# Changing a nanobody against a Halobacteriales thioesterase-like protein

The target is a fluoroacetyl-CoA-specific thioesterase-like domain-containing protein from Halobacteriales: MDLSHLAEERIAGTREFTVERRHTTTVFGEQTDPPGLPAAADSTPDEHLHVLGSPHLLAACEFVGRESLHGHLPDGTGTVGEHADLTHRRPAPEGTRLRVETVVVDTDGPRVHLDATAARLDGSDDSAGSDADPRPVGEVAMTFRVVERERFRTALD

The starting nanobody, numbered sequentially along the chain: QVQLVESGGGLVQAGGSLRLSCAASGYIFSYLAMGWFRQAPGKEREGVAAMATISGIPLYADSVKGRFTISRDKGKNTVYLQMDSLKPEDTATYYCAAGGFSLRAGRYEQWGQGTQVTVSS

Computed backbone of the complex, before any changes:
């Protein structure tokens, strides 16, 4: 499978998102609905602060990257996640507007490598040139594997 | 936003070497790439090299492959262009830029003021 055109064209994606409750995790207090595991309290029991969870930051970056590849892949193929290197820089409370941007940086056989950034849209007002710029939320270096749908479906059996 | 300041330009003989530096103030990981561009008098600004800020993967113009190397320090706020086997045709003002991962100037949002490189025959 030759995917070199994706990197040569530098296929890119961009999307804006609002952090909603379903995208958050609890920083303080006991989680009331953890994904299949009991939560542990790590702060005062009556204080709940909801910020974007790292799994949802990754999901947003993967969605934008995957969406950017639509129409550029061979017929009968799709993408599956293979690797991600996530850095979560700053918290993003519920209600935060984020911009996620991706670009294809390389390909290797059936693999597509992308870089992704996530930043706050509202962090531009007065912090020019400061290392304390509140805009950056995180970044991801990620790899998708392009798979033939029929072969992939058969392998699940 | 970032502010970009180039340094390291100068006069060098053909076949010689020069290392350009680009000091960035601010958070470069808000941008997908740092790039080097050049412009000779009477010519359009052209892409020379770029580096994906997150993965560190480089991209080079065909005219400089094997001769130029883009790199960065481990703090990742300074980007370098090592220029070896210099030719008179490399004479230009060299600019650092931050933006999208491309050799196309239109993909870049922030630009330095430029540093002159002159290669004598």
């Amino acid at each position: 499978m030759d995917l070199s055109h994706l990197a040569e064209e530098r296929i890119a994606g961009t999307r804006e998102f609002t952090v909603e409750r379903r995208h958050t995790t609890t920083v303080f207090g006991e989680q009331t609905d953890p994904p299949g595991l009991p939560a542990a309290a790590d702060s005062t029991p009556d204080e709940h602060l909801h910020v974007l969870g790292s799994p949802h930051l990754l999901a947003a970056c993967e969605f934008v990257g995957r969406e950017s590849l639509h129409g550029h892949l061979p017929d009968g193929t799709g993408t599956v996640g293979e690797h991600a290197d996530l850095t979560h820089r700053r918290p993003a409370p519920e209600g935060t507007r984020l911009r996620v941007e991706t670009v294809v940086v390389d390909t290797d056989g059936p693999r597509v490598h992308l870089d992704a950034t996530a930043a706050r849209l509202d962090g531009s007002d007065d912090s020019a040139g400061s290392d304390a710029d509140p805009r950056p939320v995180g970044e991801v270096a990620m790899t998708f594997r392009v798979v033939e749908r029929e072969r992939f479906r058969t392998a699940l059996d | 936003q970032v502010q970009l300041v180039e340094s390291g330009g100068g006069l060098v003989q053909a076949g010689g070497s020069l290392r350009l530096s680009c000091a960035a103030s601010g958070y470069i990981f808000s941008y997908l790439a740092m790039g080097w561009f050049r412009q000779a008098p009477g010519k359009e600004r052209e892409g020379v090299a770029a580096m994906a800020t997150i993965s560190g993967i480089p991209l080079y113009a065909d005219s400089v492959k094997g001769r130029f190397t883009i790199s960065r320090d481990k703090g990742k706020n300074t980007v370098y262009l090592q220029m070896d086997s210099l030719k008179p045709e490399d004479t230009a003002t060299y600019y650092c830029a931050a933006g999208g991962f491309s050799l196309r100037a239109g993909r870049y949002e922030q630009w330095g003021q430029g540093t002159q490189v002159t290669v004598s025959s």

All structures and outcomes here are computed predictions, not measurements.

## Ala52 to Met, Ser55 to Thr

In the binder's CDR2, Ala52 rests against target Val105, and Ser55 hydrogen-bonds to target Asp115. Are Met and Thr here a good idea for binding?

Bad idea: predicted binding drops, and no reliable pose emerges. Both changes add bulk, so crowding is plausible, but either could be responsible.

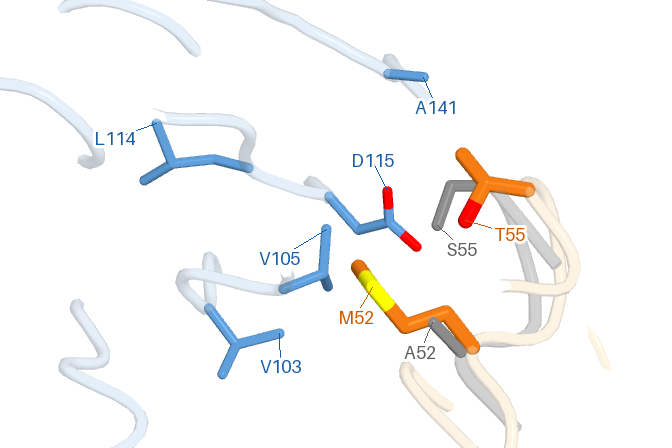
Ala52 to Met and Ser55 to Thr, overlaid on the earlier pose near Val105 and Asp115, with old side chains gray, new ones orange and target residues blue. In every panel, a dashed line is a polar contact in that particular model; the text goes by what most predictions agree on, which may be fewer bonds.

## Ile54 to Leu, Ser102 to Val

Binder Ile54 contacts target Asp115, Ala116, Glu139 and Ala141, while Ser102 in CDR3 grazes target Arg10. Would Leu54 and Val102 make the binder better?

Probably not; predicted binding looks unchanged, so the starting design stays. Leu54 keeps a backbone hydrogen bond to Asp115 and trades Ala116 for target Val140. Val102 settles against Arg10, but binder Tyr27 loses its hydrogen bond to target Arg89. Gains and losses may cancel.

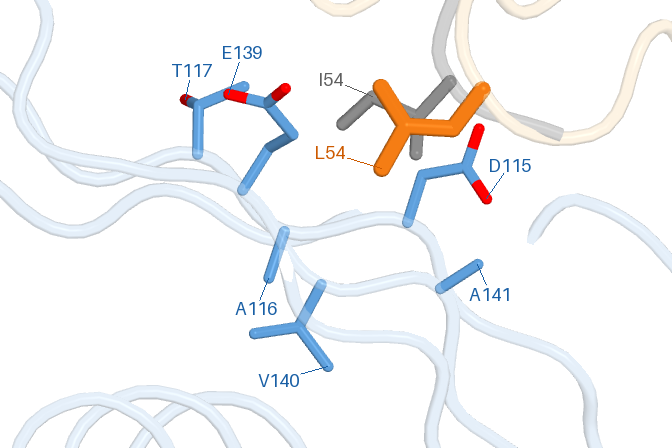
Ile54 to Leu beside target Asp115, Ala116, Val140 and Ala141.

## Leu32 to Trp

Binder Leu32, in CDR1, lies across target strand residues Glu101, Thr102, Val103, Asp115, Ala116 and Thr117. Is Trp likely to gain or lose affinity?

It is predicted to lose a great deal, and its placement is uncertain. Trp's fused rings are probably too large for this patch.

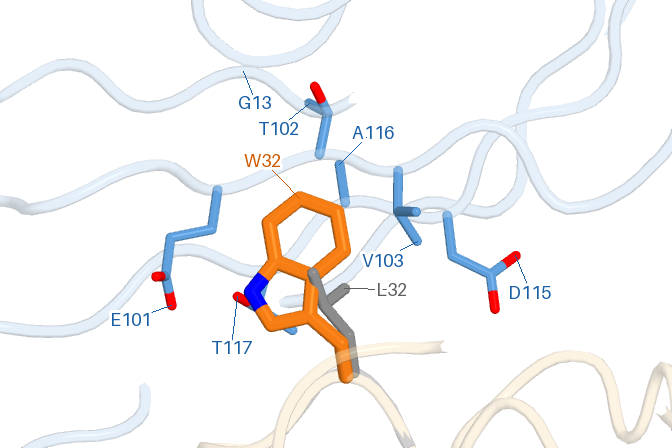
Leu32 to Trp, overlaid on the earlier pose near target Glu101, Val103 and Thr117.

## Gly100 to Asp

Binder Gly100, in CDR3, has no lasting contact with the target. Is Asp a good idea?

Here, no: predicted binding falls, with no dependable pose. The contacts don't explain why, though replacing glycine can alter a loop's shape.

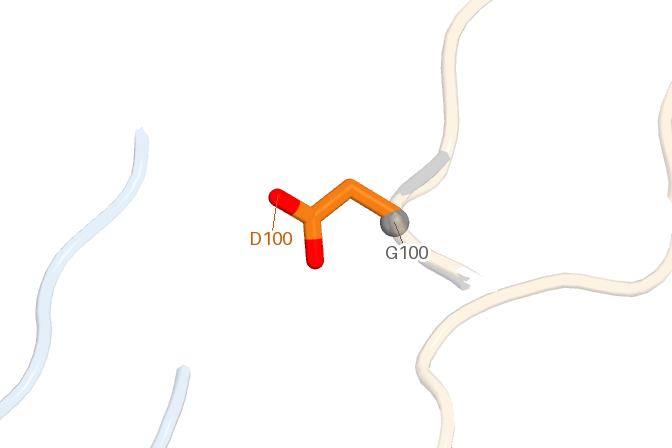
Gly100 to Asp, overlaid on the earlier pose, with no target residue close enough to draw.

## Leu32 to Phe

Binder Leu32 covers the target strands around Val103 and Thr117. Would Phe improve on it?

Probably, yes. Predicted binding improves, and this variant becomes the running best. Phe32 keeps Leu's contacts except target Ala116, and binder Ile57 now reaches target Asp106 and His113. The Tyr27 bond to target Arg89 disappears, as do binder Leu59's packing against target Arg10 and binder Phe101's against target Val103. A single flat ring may cover these strands better than Leu without needing as much room as Trp.

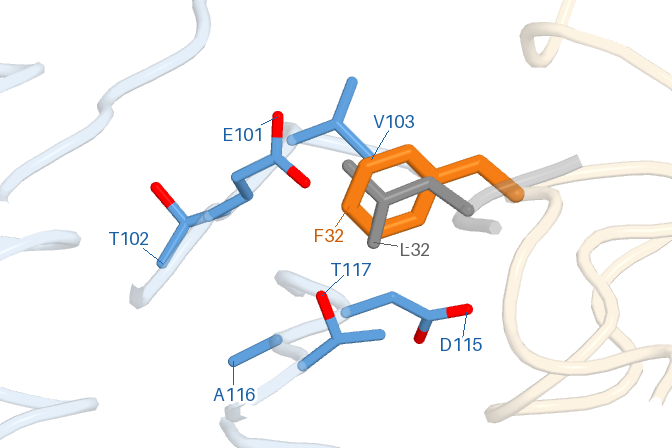
Leu32 to Phe against target Glu101, Val103, Asp115 and Thr117.

## Ala52 to Gly, Phe101 to Leu

Binder Ala52 and Phe101 both touch target Val105. Phe101 also leans on target Arg10, hydrogen-bonding to it through the backbone. Do Gly52 and Leu101 gain or lose affinity?

A large loss is predicted, with no convincing pose. Trimming both may leave Val105 poorly covered, though their effects cannot be separated.

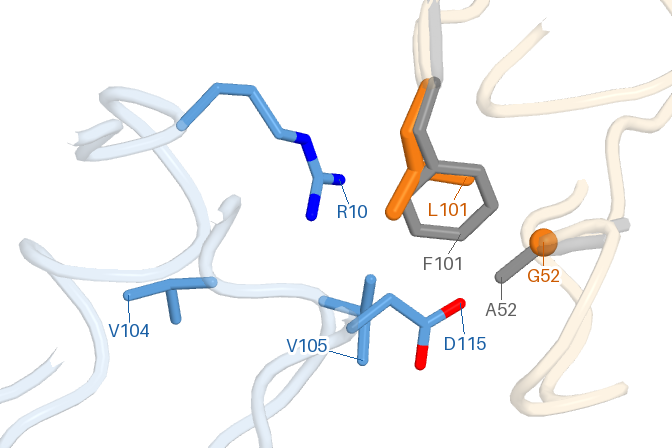
Ala52 to Gly and Phe101 to Leu, overlaid on the earlier pose near target Arg10 and Val105.

## Ala52 to Arg, Leu59 to Ile

Binder Ala52 meets target Val105, and Leu59 now only brushes target Arg10. Are Arg52 and Ile59 a good idea?

Bad idea: predicted binding plunges, and the pose is unresolved. A long, charged side chain against hydrophobic Val105 is the likelier problem, but Ile59 may contribute.

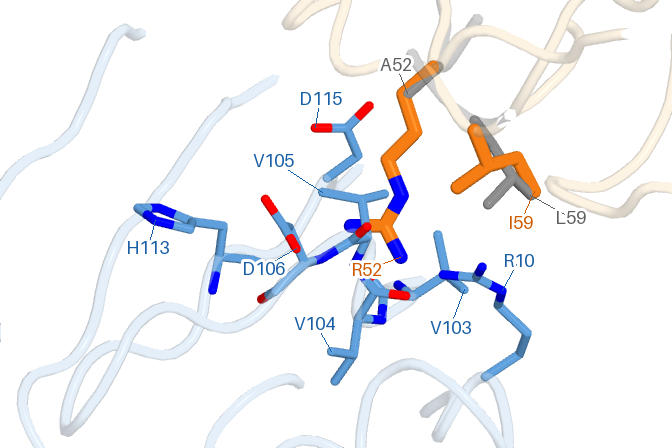
Ala52 to Arg and Leu59 to Ile, overlaid on the earlier pose near target Arg10, Val105 and Asp115.

## Tyr27 to Lys, Ile54 to Val

Binder Tyr27 rests on target Pro136 and hydrogen-bonds to target Glu139, while Ile54 contacts target Asp115, Glu139 and Ala141. Would Lys27 and Val54 help?

Probably not; the prediction looks far worse and gives no trustworthy pose. Lys gives up a ring that suits proline, and Val has less reach than Ile. Either could matter.

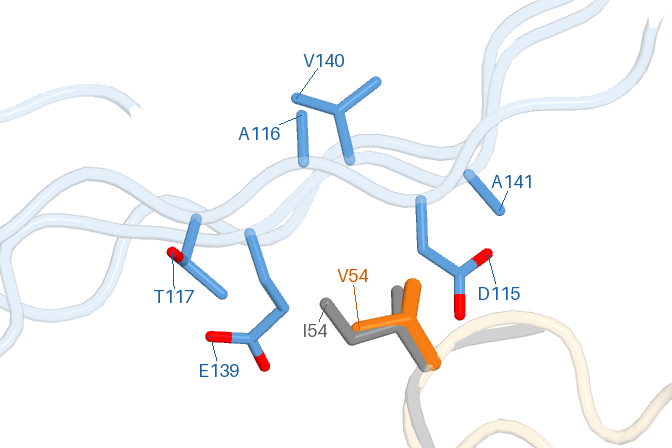
Ile54 to Val, overlaid on the earlier pose near target Asp115, Glu139 and Ala141.

## Ile57 to Glu

Binder Ile57, in CDR2, touches target Val105, Asp106 and His113. Is Glu likely to raise or lower affinity?

Predicted affinity falls sharply, with no clear docking position. Glu probably sacrifices hydrophobic contact while bringing negative charge near Asp106.

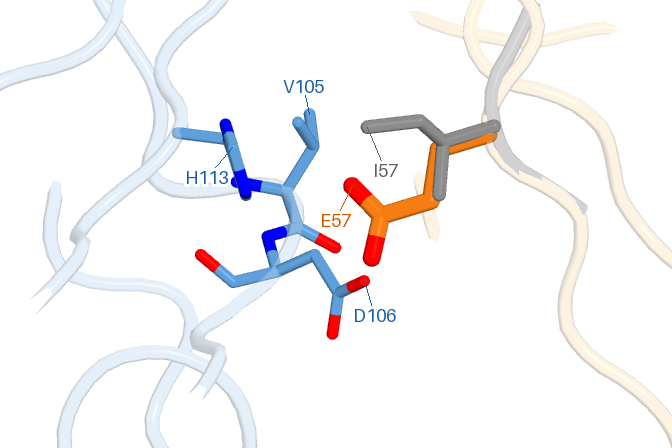
Ile57 to Glu, overlaid on the earlier pose near target Val105, Asp106 and His113.

## Gly100 to Asp, Phe101 to Val

Binder Gly100 makes no steady contact, while Phe101 touches target Arg10 and Val105. Are Asp100 and Val101 a good idea together?

Good idea: predicted affinity rises, and both changes join Phe32 in the running best. Val101 lets go of Val105 but keeps the Arg10 contact and backbone hydrogen bond. Asp100 stays clear of the target, and binder Ile54 picks up target Val140.

Asp100 alone hurt the starting design, so the smaller Val101 may be helping the loop settle. However, Val101 is never tried alone, and Phe32 is also present now.

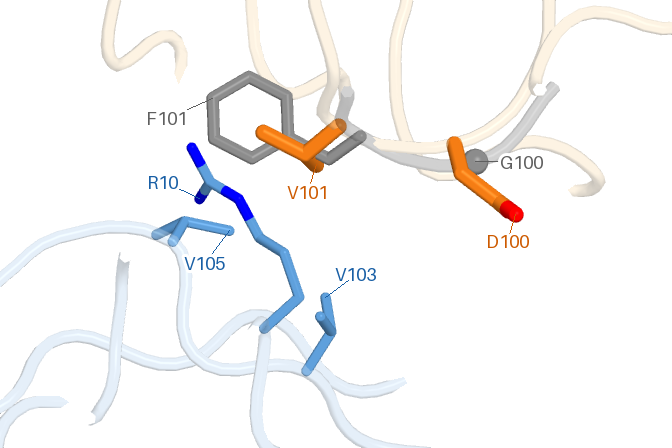
Gly100 to Asp and Phe101 to Val near target Arg10, Val103 and Val105.

## Tyr27 to Trp, Val101 to Ile

Binder Tyr27 now lies against target Pro134 and Pro136 and bonds to target Glu139, while Val101 holds target Arg10. Would Trp27 and Ile101 make a better binder?

Probably not; predicted binding is much weaker. Trp27 touches target Arg89 and Pro136 but loses Pro134 and the Glu139 hydrogen bond. Ile101 keeps Arg10 and adds target Val105. Losing Tyr's hydroxyl is a plausible cause, though extra bulk at 101 could also hurt.

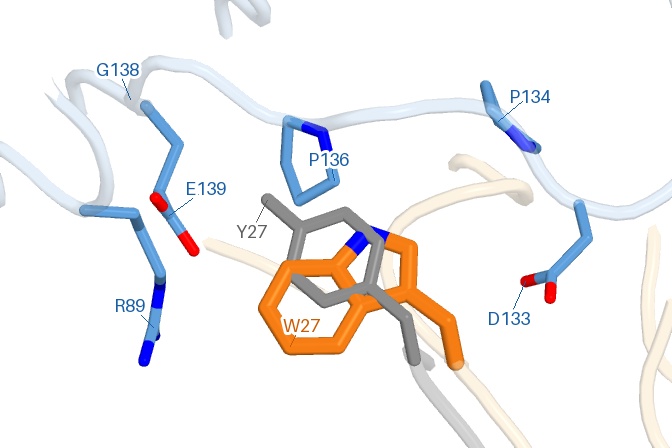
Tyr27 to Trp near target Arg89, Pro134, Pro136 and Glu139.

## Ser55 to Phe

Binder Ser55 hydrogen-bonds to target Asp115 through both backbone and side chain. Does Phe gain or lose affinity?

The predicted loss is large, and no stable placement appears. Phe has no hydroxyl to offer Asp115 and probably crowds a spot that suits a small residue.

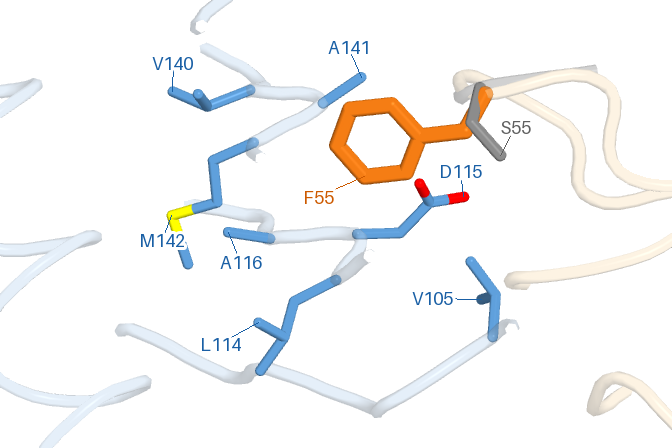
Ser55 to Phe, overlaid on the earlier pose near target Asp115 and Ala141.

## Ala52 to Pro

Binder Ala52 sets its methyl group against target Val105. Is Pro a good idea?

Bad idea: modelled binding drops steeply, leaving the pose in doubt. Proline restricts the backbone and may distort CDR2. With Met, Gly and Arg also in losing variants, this position seems to need both Ala's size and its backbone shape.

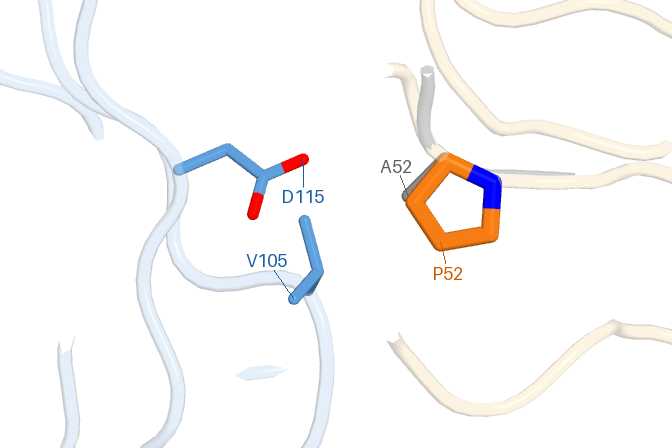
Ala52 to Pro, overlaid on the earlier pose near target Val105 and Asp115.

## Ile54 to Pro, Ser55 to Arg

Binder Ile54 and Ser55 both hydrogen-bond to target Asp115, and Ile54 also contacts target Ala116 and Glu139 through Ala141. Would Pro54 and Arg55 be an improvement?

Probably not; the prediction is far worse, without a credible pose. Proline has no backbone NH to donate, and Arg may be too long despite its favorable charge. Neither is tested separately.

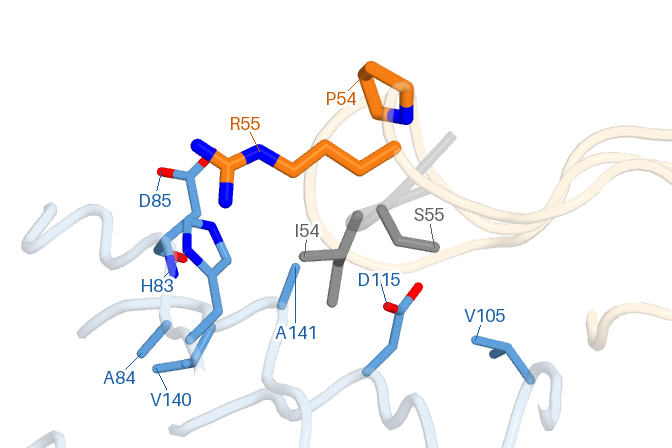
Ile54 to Pro and Ser55 to Arg, overlaid on the earlier pose near target Asp85, Asp115 and Ala141.

## Phe29 to Trp

Binder Phe29, in CDR1, sits against target Glu139. Is Trp likely to gain or lose affinity?

It is expected to lose heavily. Trp29 contacts target Arg89 instead, and binder Ile54 loses target Val140. The larger ring apparently disturbs the fit along this strand.

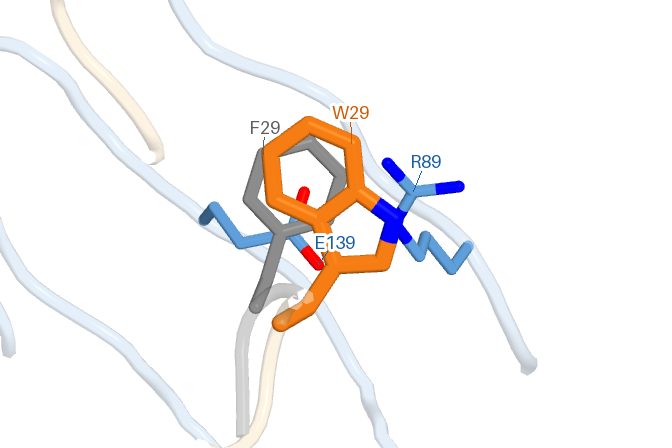
Phe29 to Trp near target Arg89 and Glu139.

## Tyr27 to Arg, Thr53 to Asn

Binder Tyr27 engages target Pro134, Pro136 and Glu139, while Thr53 just skims target Asp115. Are Arg27 and Asn53 a good idea?

Bad idea: predicted binding is far weaker, and the pose is unreliable. Arg could pair with Glu139, but may fit the prolines less well than Tyr does. Asn53's share is unknown.

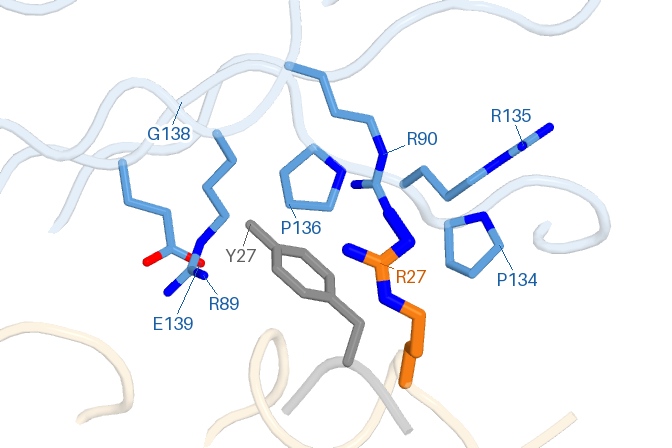
Tyr27 to Arg near target Arg89, Pro134, Pro136 and Glu139.

## Ile54 to Lys

Binder Ile54 bridges the target strands bearing Asp115 and Ala141, with a backbone hydrogen bond to Asp115. Would Lys make the binder better?

Probably not; it is predicted to be much worse. The binder shifts, the Asp115 bond is gone, and Lys54 only grazes target Asp85, Thr87, Glu139 and Ala141. Despite the nearby acids, this spot seems to need hydrophobic packing.

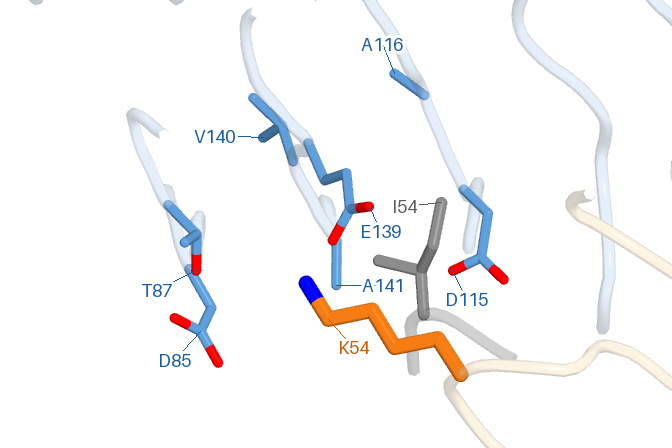
Ile54 to Lys near target Asp85, Asp115, Glu139 and Ala141.

## What this target wants from a binder

The best design overall carries Leu32 to Phe, Gly100 to Asp and Phe101 to Val. It is predicted to bind far better than the start, with moderate confidence in the modelled interface.

Its sequence: QVQLVESGGGLVQAGGSLRLSCAASGYIFSYFAMGWFRQAPGKEREGVAAMATISGIPLYADSVKGRFTISRDKGKNTVYLQMDSLKPEDTATYYCAAGDVSLRAGRYEQWGQGTQVTVSS

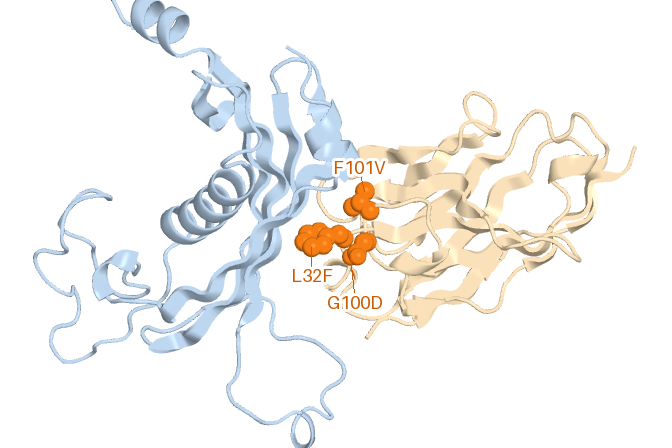
The final complex, with the target pale blue, the binder pale orange and side chains that differ from the start as orange spheres.

In CDR1, the predictions favor single aromatic rings: Phe32 across target Val103 and Thr117, Phe29 against target Glu139, and Tyr27 reaching both Glu139 and the target's loop prolines.

In CDR2, they favor small Ala52 against target Val105 and a small hydrogen-bonding Ser55 at target Asp115. Position 54 suits a branched hydrophobic residue, Ile or perhaps Leu, with its backbone bonded to Asp115. Position 57 suits hydrophobic Ile beside target Asp106 and His113.

In CDR3, they favor compact Val101 at target Arg10, with Asp100 supported only in that combination.

The predictions argue against Trp in CDR1, proline in CDR2, bulk at 52 or 55, and charged replacements at the contact positions tried. Although the target offers several acidic residues, close fit appears to matter more than adding opposite charges.